Changing a nanobody against an ArsR family regulator

The target is an ArsR family transcriptional regulator from the PVC group, possibly a single domain of it: MAPNALLQSNRLFKAFADPTRLRILNLLRARQLCVCELIAVLKLPQSTVSRHLAYLKRAGLVDSWEEGARANYRLAKPGGKLHQALLGCVGTCLGDEVGQFKVDRQALLEKAIRC

The starting binder is a nanobody, numbered sequentially along its chain: QVQLVESGGGSVQAGGSLRLSCAASGVTSSNVIMGWFRQAPGKQREFVAAIDVLNGDLYYADSVKGRFTITRDNAKNTMYLQMDSLKPEDTAVYYCNAIVIYSGYYSLEYWGQGTQVTVSS

Folding the sequences together gives this model.
């Protein structure tokens, strides 16, 4: 009982413990995004962005679907209290302390164009 | 229901100033990003300015930095756009926008009806 619950909690913390994944989660906080929008804002190779999105999907942090040739992503509904709290903290706890989040939001706002 | 109502648009000569207001009703969360977009005839809608109400971060398009100032009155749930040193290229319909984030993961986007700003040379 306790080892399984602790292991599940550890896997959730590990999914948040990456600079690129935190940037992706912060961007998706405000709306769903296609892979092309994420690549443009993050300024990272497509393979890197795709790898992190797959990780987040396996961890249950994002959902994906296809519309034509575009892959879209959104935040998944939190599966429990820890998931909810960590996701909330991306927006509230890290916003002032992470200058990259402001840069990312600025870039997304200036794009204006949705896939 | 969230509703956004713009006011304060009008006509002014180049170099003049205007102040737009956006009154928001029905917003029950401080987890909201409010802002302004504009659209000139024959052009795509473009970002102007925004405020993250939760953390106070301000965002401006490069074309308006130093000339426009976004502020918010928390008590009135009203956002303002002070537009100084206006240019003819600022002529557009200005739209108030709000993205309200519910439960930290679900968001809905709302738009006002727009207010006309006309800057004559």
């Amino acid at each position: 009982m306790a080892p399984n619950a602790l292991l599940q909690s550890n896997r959730l913390f590990k999914a948040f413990a990456d600079p690129t994944r935190l940037r992706i989660l912060n961007l998706l906080r405000a709306r769903q995004l296609c892979v092309c929008e994420l690549i443009a804002v993050l300024k990272l190779p497509q393979s890197t962005v795709s790898r992190h999105l797959a990780y987040l999907k396996r961890a249950g942090l994002v959902d994906s679907w296809e519309e034509g040739a575009r892959a879209n992503y959104r935040l998944a509904k939190p599966g429990g209290k820890l998931h909810q709290a960590l996701l909330g903290c991306v927006g509230t706890c890290l916003g002032d302390e992470v200058g990259q989040f402001k840069v990312d939001r600025q870039a997304l706002l200036e794009k204006a164009i949705r896939c | 229901q969230v509703q956004l109502v713009e006011s304060g648009g009008g006509s002014v000569q180049a170099g003049g100033s205007l102040r737009l207001s956006c009154a928001a009703s029905g917003v029950t969360s401080s987890n909201v990003i409010m802002g302004w977009f504009r659209q000139a005839p024959g052009k795509q809608r473009e970002f102007v300015a925004a405020i993250d109400v939760l953390n106070g971060d301000l965002y401006y398009a490069d074309s308006v930095k130093g000339r426009f100032t976004i502020t918010r009155d928390n008590a009135k749930n009203t956002m303002y756009l002070q537009m100084d040193s206006l240019k003819p290229e600022d002529t557009a319909v200005y739209y108030c926008n709000a993205i309200v984030i519910y439960s930290g993961y679900y968001s809905l986007e709302y738009w006002g009806q727009g207010t006309q700003v006309t800057v004559s040379s």

All structures and outcomes here come from computed predictions, and none from measurement.

The first step is I33→L + Y59→K, and the modelled interface deteriorates sharply. In the parent, the best design so far, I33 in CDR1 rests against target R105, while Y59 in CDR2 lies along the target helix carrying K102, R105, Q106 and L109. The variant cannot be placed with confidence. Lysine gives up a broad ring and brings positive charge near two basic residues, a plausible cause, though the leucine may contribute.

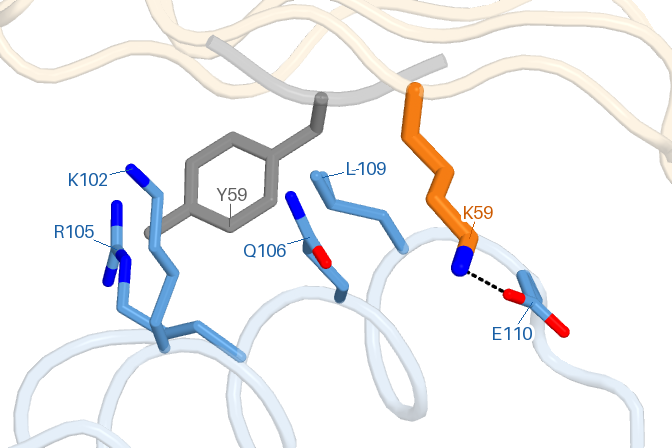
Y59→K beside target K102, R105, Q106 and L109, with the old side chain gray, the new one orange and target residues blue. Dashes in these pictures mark polar contacts in a single prediction; the text follows the consensus of the predictions, so the two can differ.

L54→N + Y59→L comes out behind in the prediction, again without a reliable pose. Both changes are in CDR2. Asparagine makes the nonpolar contact with target T92 polar, and leucine offers the helix less surface than tyrosine does. Either could be responsible.

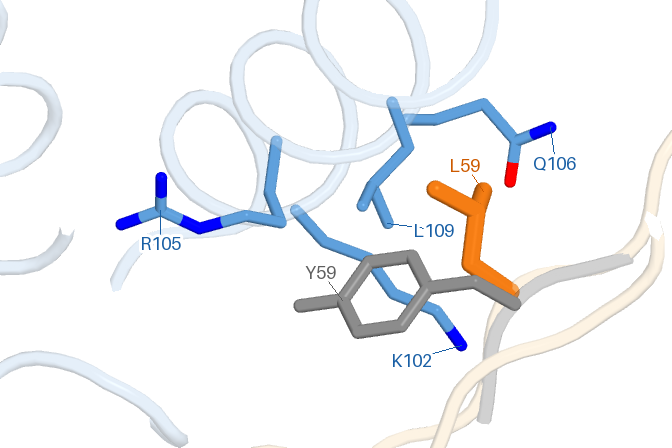
Y59→L, laid onto the parent's pose, with target K102, R105, Q106 and L109.

Y105→F, in CDR3, is expected to hurt. The tyrosine lies against target L75, A76, K77 and P78. Phenylalanine keeps L75 and P78 but trades the others for Q84, L87 and G88. Only a hydroxyl has been removed, so that group may help hold the ring against the target loop instead of the more hydrophobic spot next door.

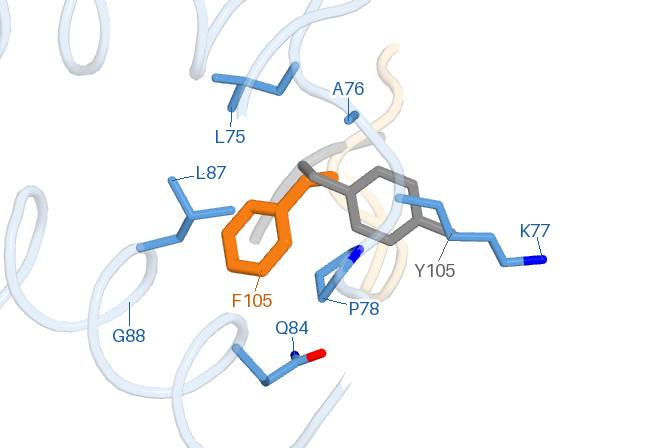
Y105→F among target L75, A76, K77, P78, Q84, L87 and G88.

With I99→V + S103→R, both in CDR3, the modelled interface improves, and this design becomes the parent. Valine keeps the contact with target A30, which binder S107 now also leans on. The backbone hydrogen bond from position 103 to target Q84 gives way to a glancing touch. These contacts do not clearly explain the gain, and neither change can be credited alone.

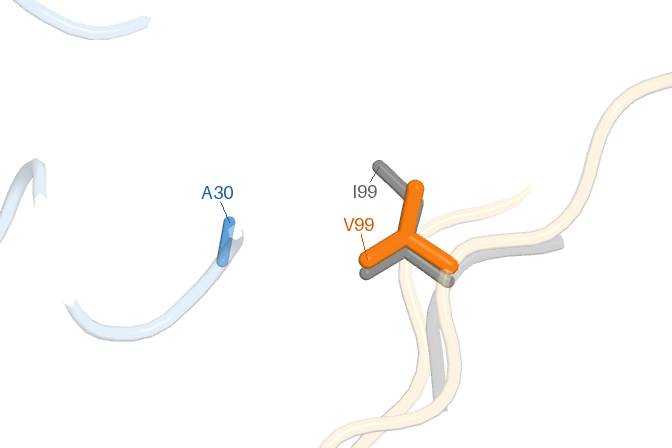
I99→V next to target A30.

Y59→M + G104→D is much less likely to bind, by the model, which finds no dependable placement for it. Methionine puts a flexible chain where the ring covers the target helix. Aspartate adds bulk and charge to a CDR3 glycine that only brushes target R29 and L75. This step alone cannot separate their effects.

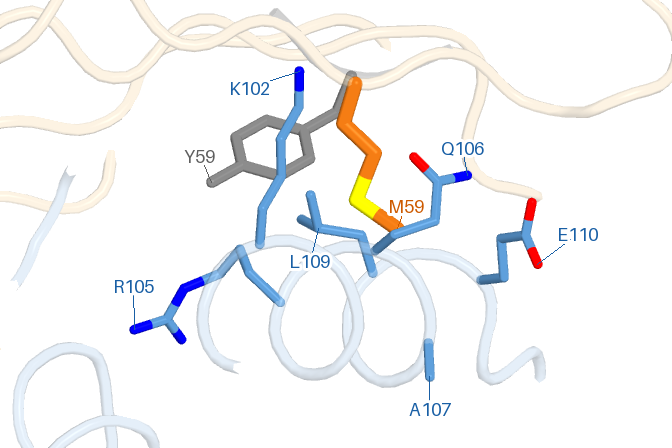
Y59→M, laid onto the parent's pose, with target K102, R105, Q106 and L109.

I101→F + Y105→T falls far behind in the prediction. In the parent's CDR3, I101 sits against target R29 and A30, and Y105 spans the stretch from L75 to P78. The variant's pose is uncertain, but a phenyl ring could crowd the first site, while threonine is probably too short to cover the second.

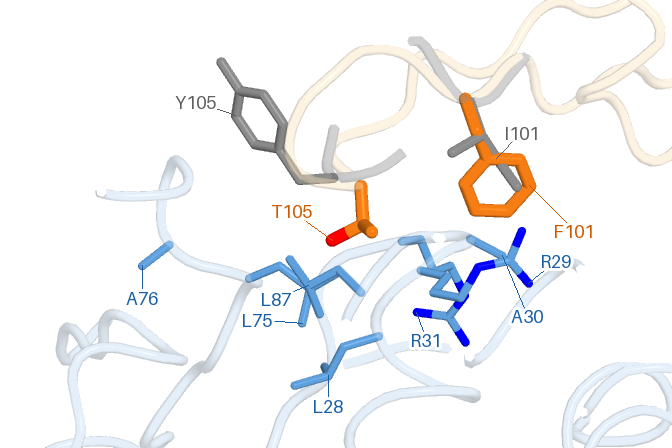
I101→F + Y105→T, laid onto the parent's pose, near target R29, A30, L75 and A76.

G104→D on its own is expected to help a great deal, and it is carried forward. Where glycine hardly reaches the target, aspartate settles against L87 and G88, and binder N55 gains a contact with target D96. The side chain may fill unused space and steady the loop, since glycine allows many backbone shapes. Because this parent also received Y59→M + G104→D, the methionine now looks like the cause of that earlier loss.

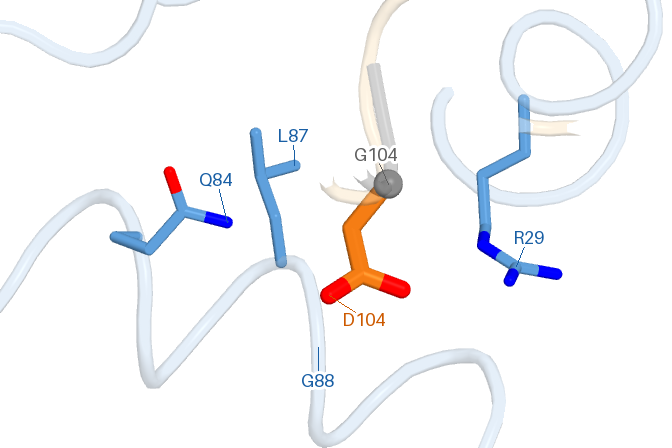
G104→D with target R29, Q84, L87 and G88.

The modelled interface deteriorates badly with R103→K + Y105→L, and no trustworthy pose emerges. In the current parent, R103 hydrogen-bonds to target Q84 through its backbone. Lysine could offer the same bond and charge, so suspicion falls more on losing the tyrosine ring from target L75 to P78, although the pair leaves this unproven.

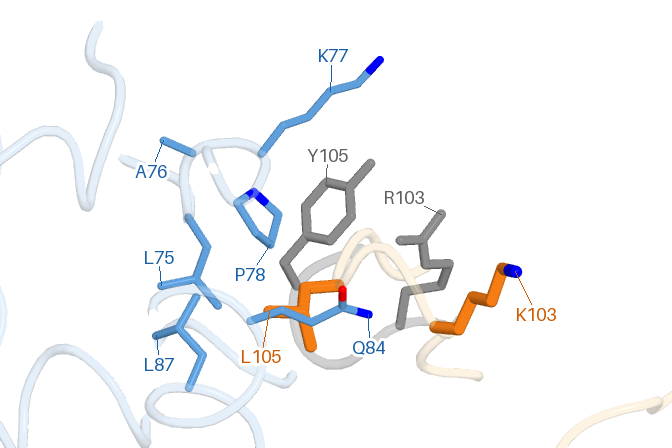
R103→K + Y105→L near target L75, A76, K77, P78 and Q84.

Y106→S, in CDR3, is expected to hurt severely. Neither residue makes steady contact with the target, yet the effects spread. Binder D104 loses target L87 and G88, Y105 picks up L87, and N55 loses D96, while binder D57 comes near that same acidic residue. The tyrosine may therefore support the loop's shape, which shows why a residue without target contacts is not necessarily free to change.

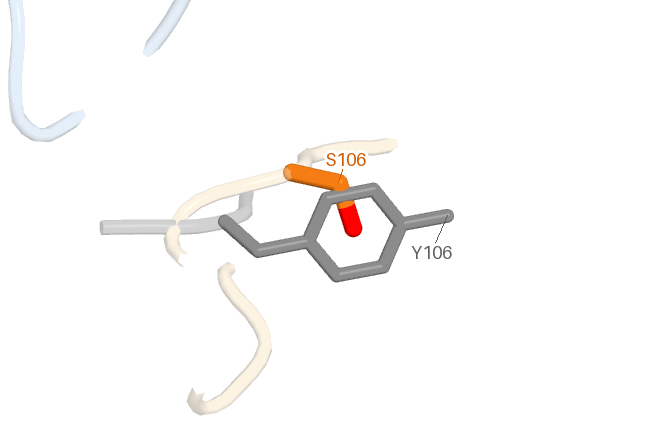
Y106→S, with no target residue close enough to be drawn.

V99→I leaves the prediction essentially level, so the parent keeps valine. Both branched side chains touch target A30, and a new backbone hydrogen bond between binder D62 and target E110 brings no clear benefit. This position seems indifferent to one extra carbon.

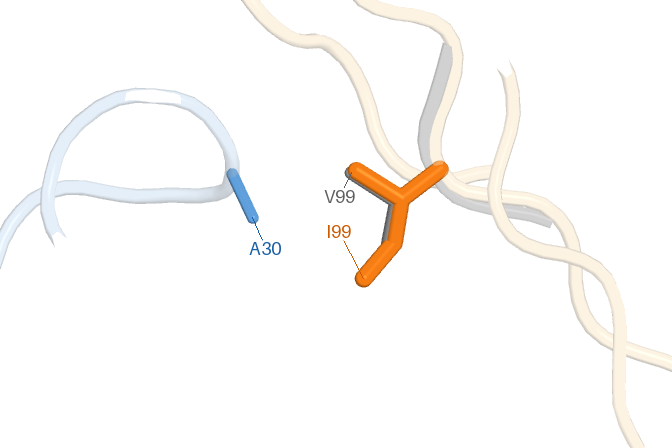
V99→I beside target A30.

By the model, L54→F + Y59→W makes binding far less likely. Position 54 shifts from target G91, its contact in this parent, to T92. Tryptophan keeps the tyrosine's partners and adds a hydrogen bond to the backbone of target K102, but binder N55 loses target D96. The larger rings may displace CDR2; an added hydrogen bond need not mean a better interface.

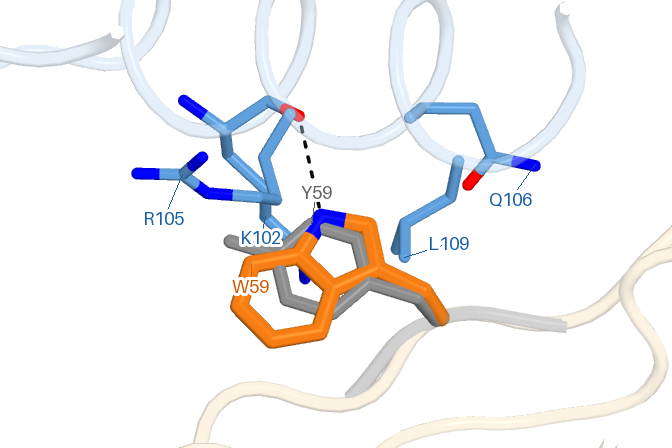
Y59→W against target K102, R105, Q106 and L109.

N31→D + V53→L comes out ahead in the prediction and becomes the parent. In CDR1, the hydrogen bond from N31 to target R29 becomes a salt bridge, as suits a carboxylate facing arginine. Position 53 in CDR2 has no steady target contact before or after, though binder L58 gains a backbone hydrogen bond to target K102. The salt bridge is the most direct explanation, but the leucine could be helping indirectly.

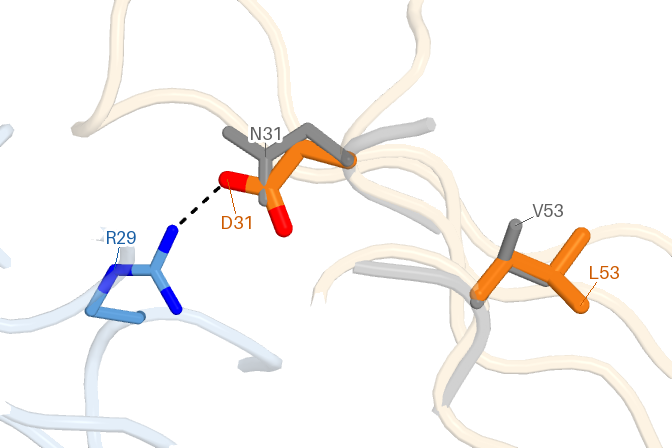
N31→D + V53→L with target R29.

Y59→F + Y105→R brings a steep deterioration in the modelled interface. Phenylalanine retains the contacts along the helix. Arginine touches target L75, P78 and L87, but lets go of A76 and K77 and puts positive charge near target R29. Binder N55 also loses its hydrogen bond to the backbone of target G95 and its contact with D96, and L58 loses its bond to K102. Charge repulsion is a reasonable suspect, without clearing the phenylalanine.

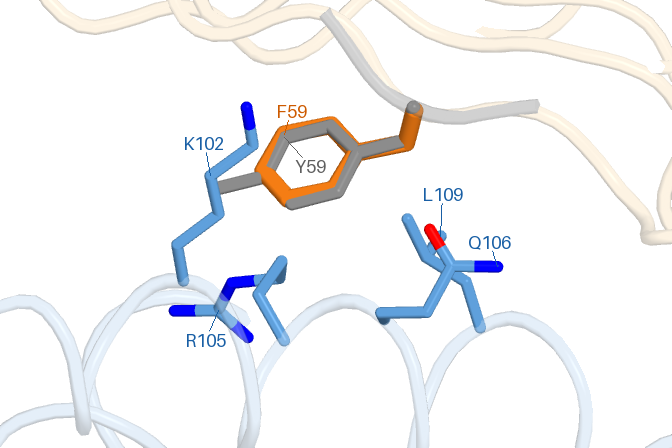
Y59→F against target K102, R105, Q106 and L109.

N55→Y + Y105→S is expected to hurt greatly, and the model cannot settle on a pose. A bulky ring replaces the CDR2 asparagine that fits against target G95 and D96, while a tiny side chain replaces the ring lying over target L75 to P78. Both sites may be disrupted at once.

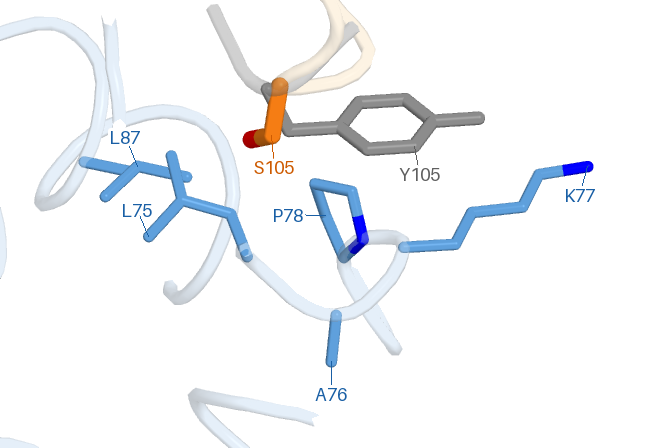
Y105→S near target L75, A76, K77 and P78.

Y105→P + S107→P ends up a long way behind in the prediction. Of the tyrosine's partners, P105 keeps only target K77. P107 touches target A30 and R31 but lacks the serine's hydrogen bond to the A30 backbone. Binder Y106 now reaches target R74, while N55 loses G95 and D96 and R103 loses Q84. Proline restricts the backbone and cannot donate hydrogen bonds, so the pair probably reshapes CDR3.

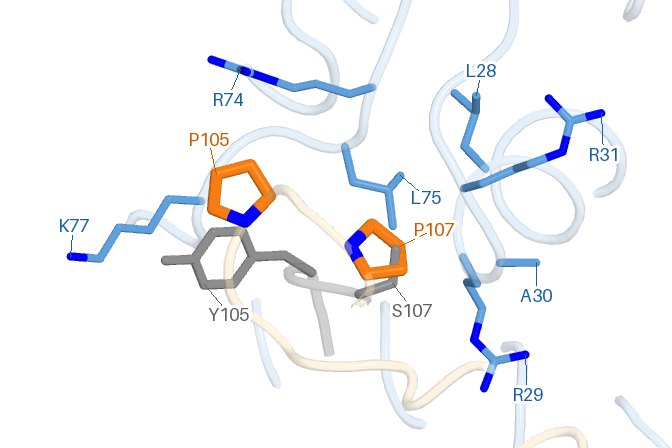
Y105→P + S107→P, with the parent laid onto the new pose, near target A30, R31, R74, L75 and K77.

With N55→T + Y59→L, the design is much less likely to bind, by the model, and its position on the target is unresolved. Threonine is polar but may not reach target G95 as asparagine does. Leucine again removes the ring from the helix, making it the shared suspect in this step and the earlier L54→N + Y59→L.

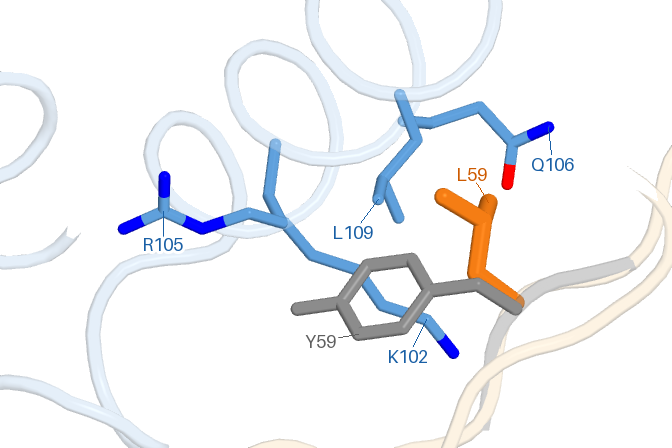
Y59→L, laid onto the parent's pose, with target K102, R105, Q106 and L109.

The modelled interface deteriorates heavily after L54→V + S107→K, with no credible pose to inspect. Valine shortens the side chain that meets target T92 in this parent. Lysine replaces the small serine bonded to target A30 with a long, positive chain near R29 and R31. Lost packing, crowding and repulsion are all possible.

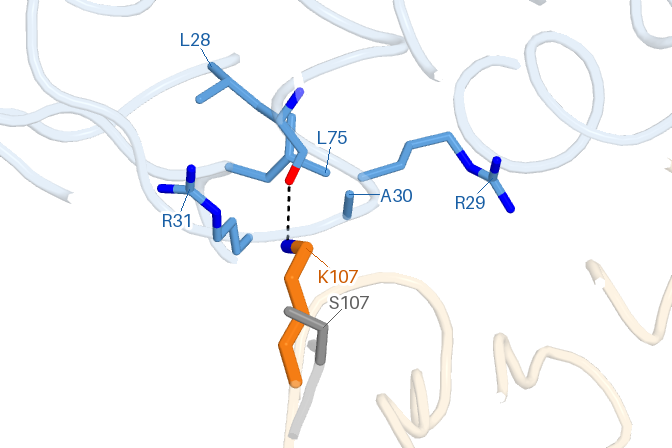
S107→K near target R29, A30 and R31.

D57→Q, in CDR2, is expected neither to help nor to hurt appreciably, and the parent stays. Aspartate rests against target K102, whereas glutamine only grazes K102 and D96. With a basic and an acidic target residue both nearby, removing the charge may cost about as much as it gains.

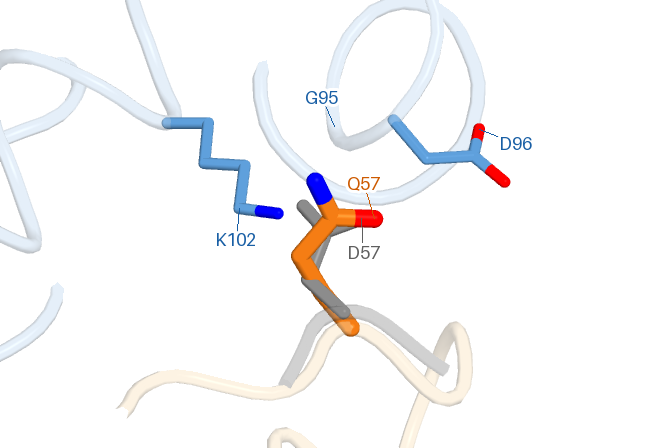
D57→Q near target G95, D96 and K102.

The best design overall carries N31→D + V53→L + I99→V + S103→R + G104→D. It comes out far ahead of the start in the prediction, with a confidently modelled interface: QVQLVESGGGSVQAGGSLRLSCAASGVTSSDVIMGWFRQAPGKQREFVAAIDLLNGDLYYADSVKGRFTITRDNAKNTMYLQMDSLKPEDTAVYYCNAVVIYRDYYSLEYWGQGTQVTVSS

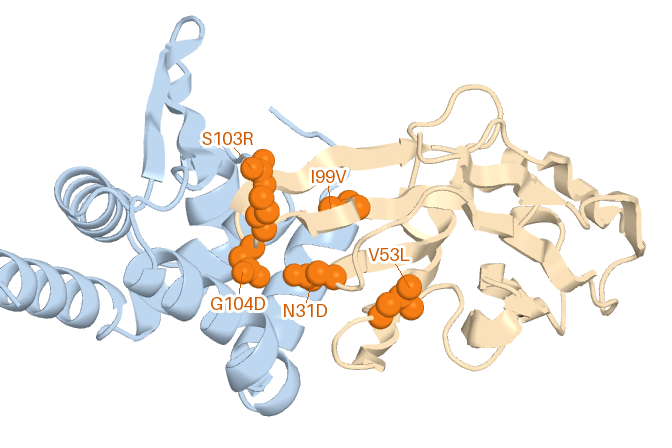
The final complex, with the target pale blue, the binder pale orange and side chains that differ from the start as orange spheres.

The predictions favor tyrosine at binder position 59, along target K102, R105, Q106 and L109, and at binder position 105, over target L75 to P78. Every variant replacing either one falls behind, though most carry a second change. They also favor Y106 as apparent loop support, and aspartate over glycine at 104. That aspartate is the clearest single gain, and in the final model it hydrogen-bonds to target Q84 as well as touching L87 and G88.

Around target R29 and A30, the predictions favor an acidic residue at binder 31, aliphatic side chains at 99 and 101, and a small hydrogen-bond donor at 107. D31 arrives together with L53, and R103 with V99, so their individual worth is uncertain. In CDR2, the favored design keeps L54 against target T92 and N55 against G95 and D96. Binder I33 on target R105, F47 on L109 and E110, and the salt bridge from binder E109 to target R114 also persist, though none is tested alone.

There is modelled room for valine or isoleucine at 99, and for aspartate or glutamine at 57. The changes to avoid, as far as these predictions go, are replacing the tyrosines at 59, 105 or 106 and, on the weaker evidence of paired changes, adding positive charge at 59, 105 or 107, bulky rings at 54, 55 or 101, or prolines at 105 and 107.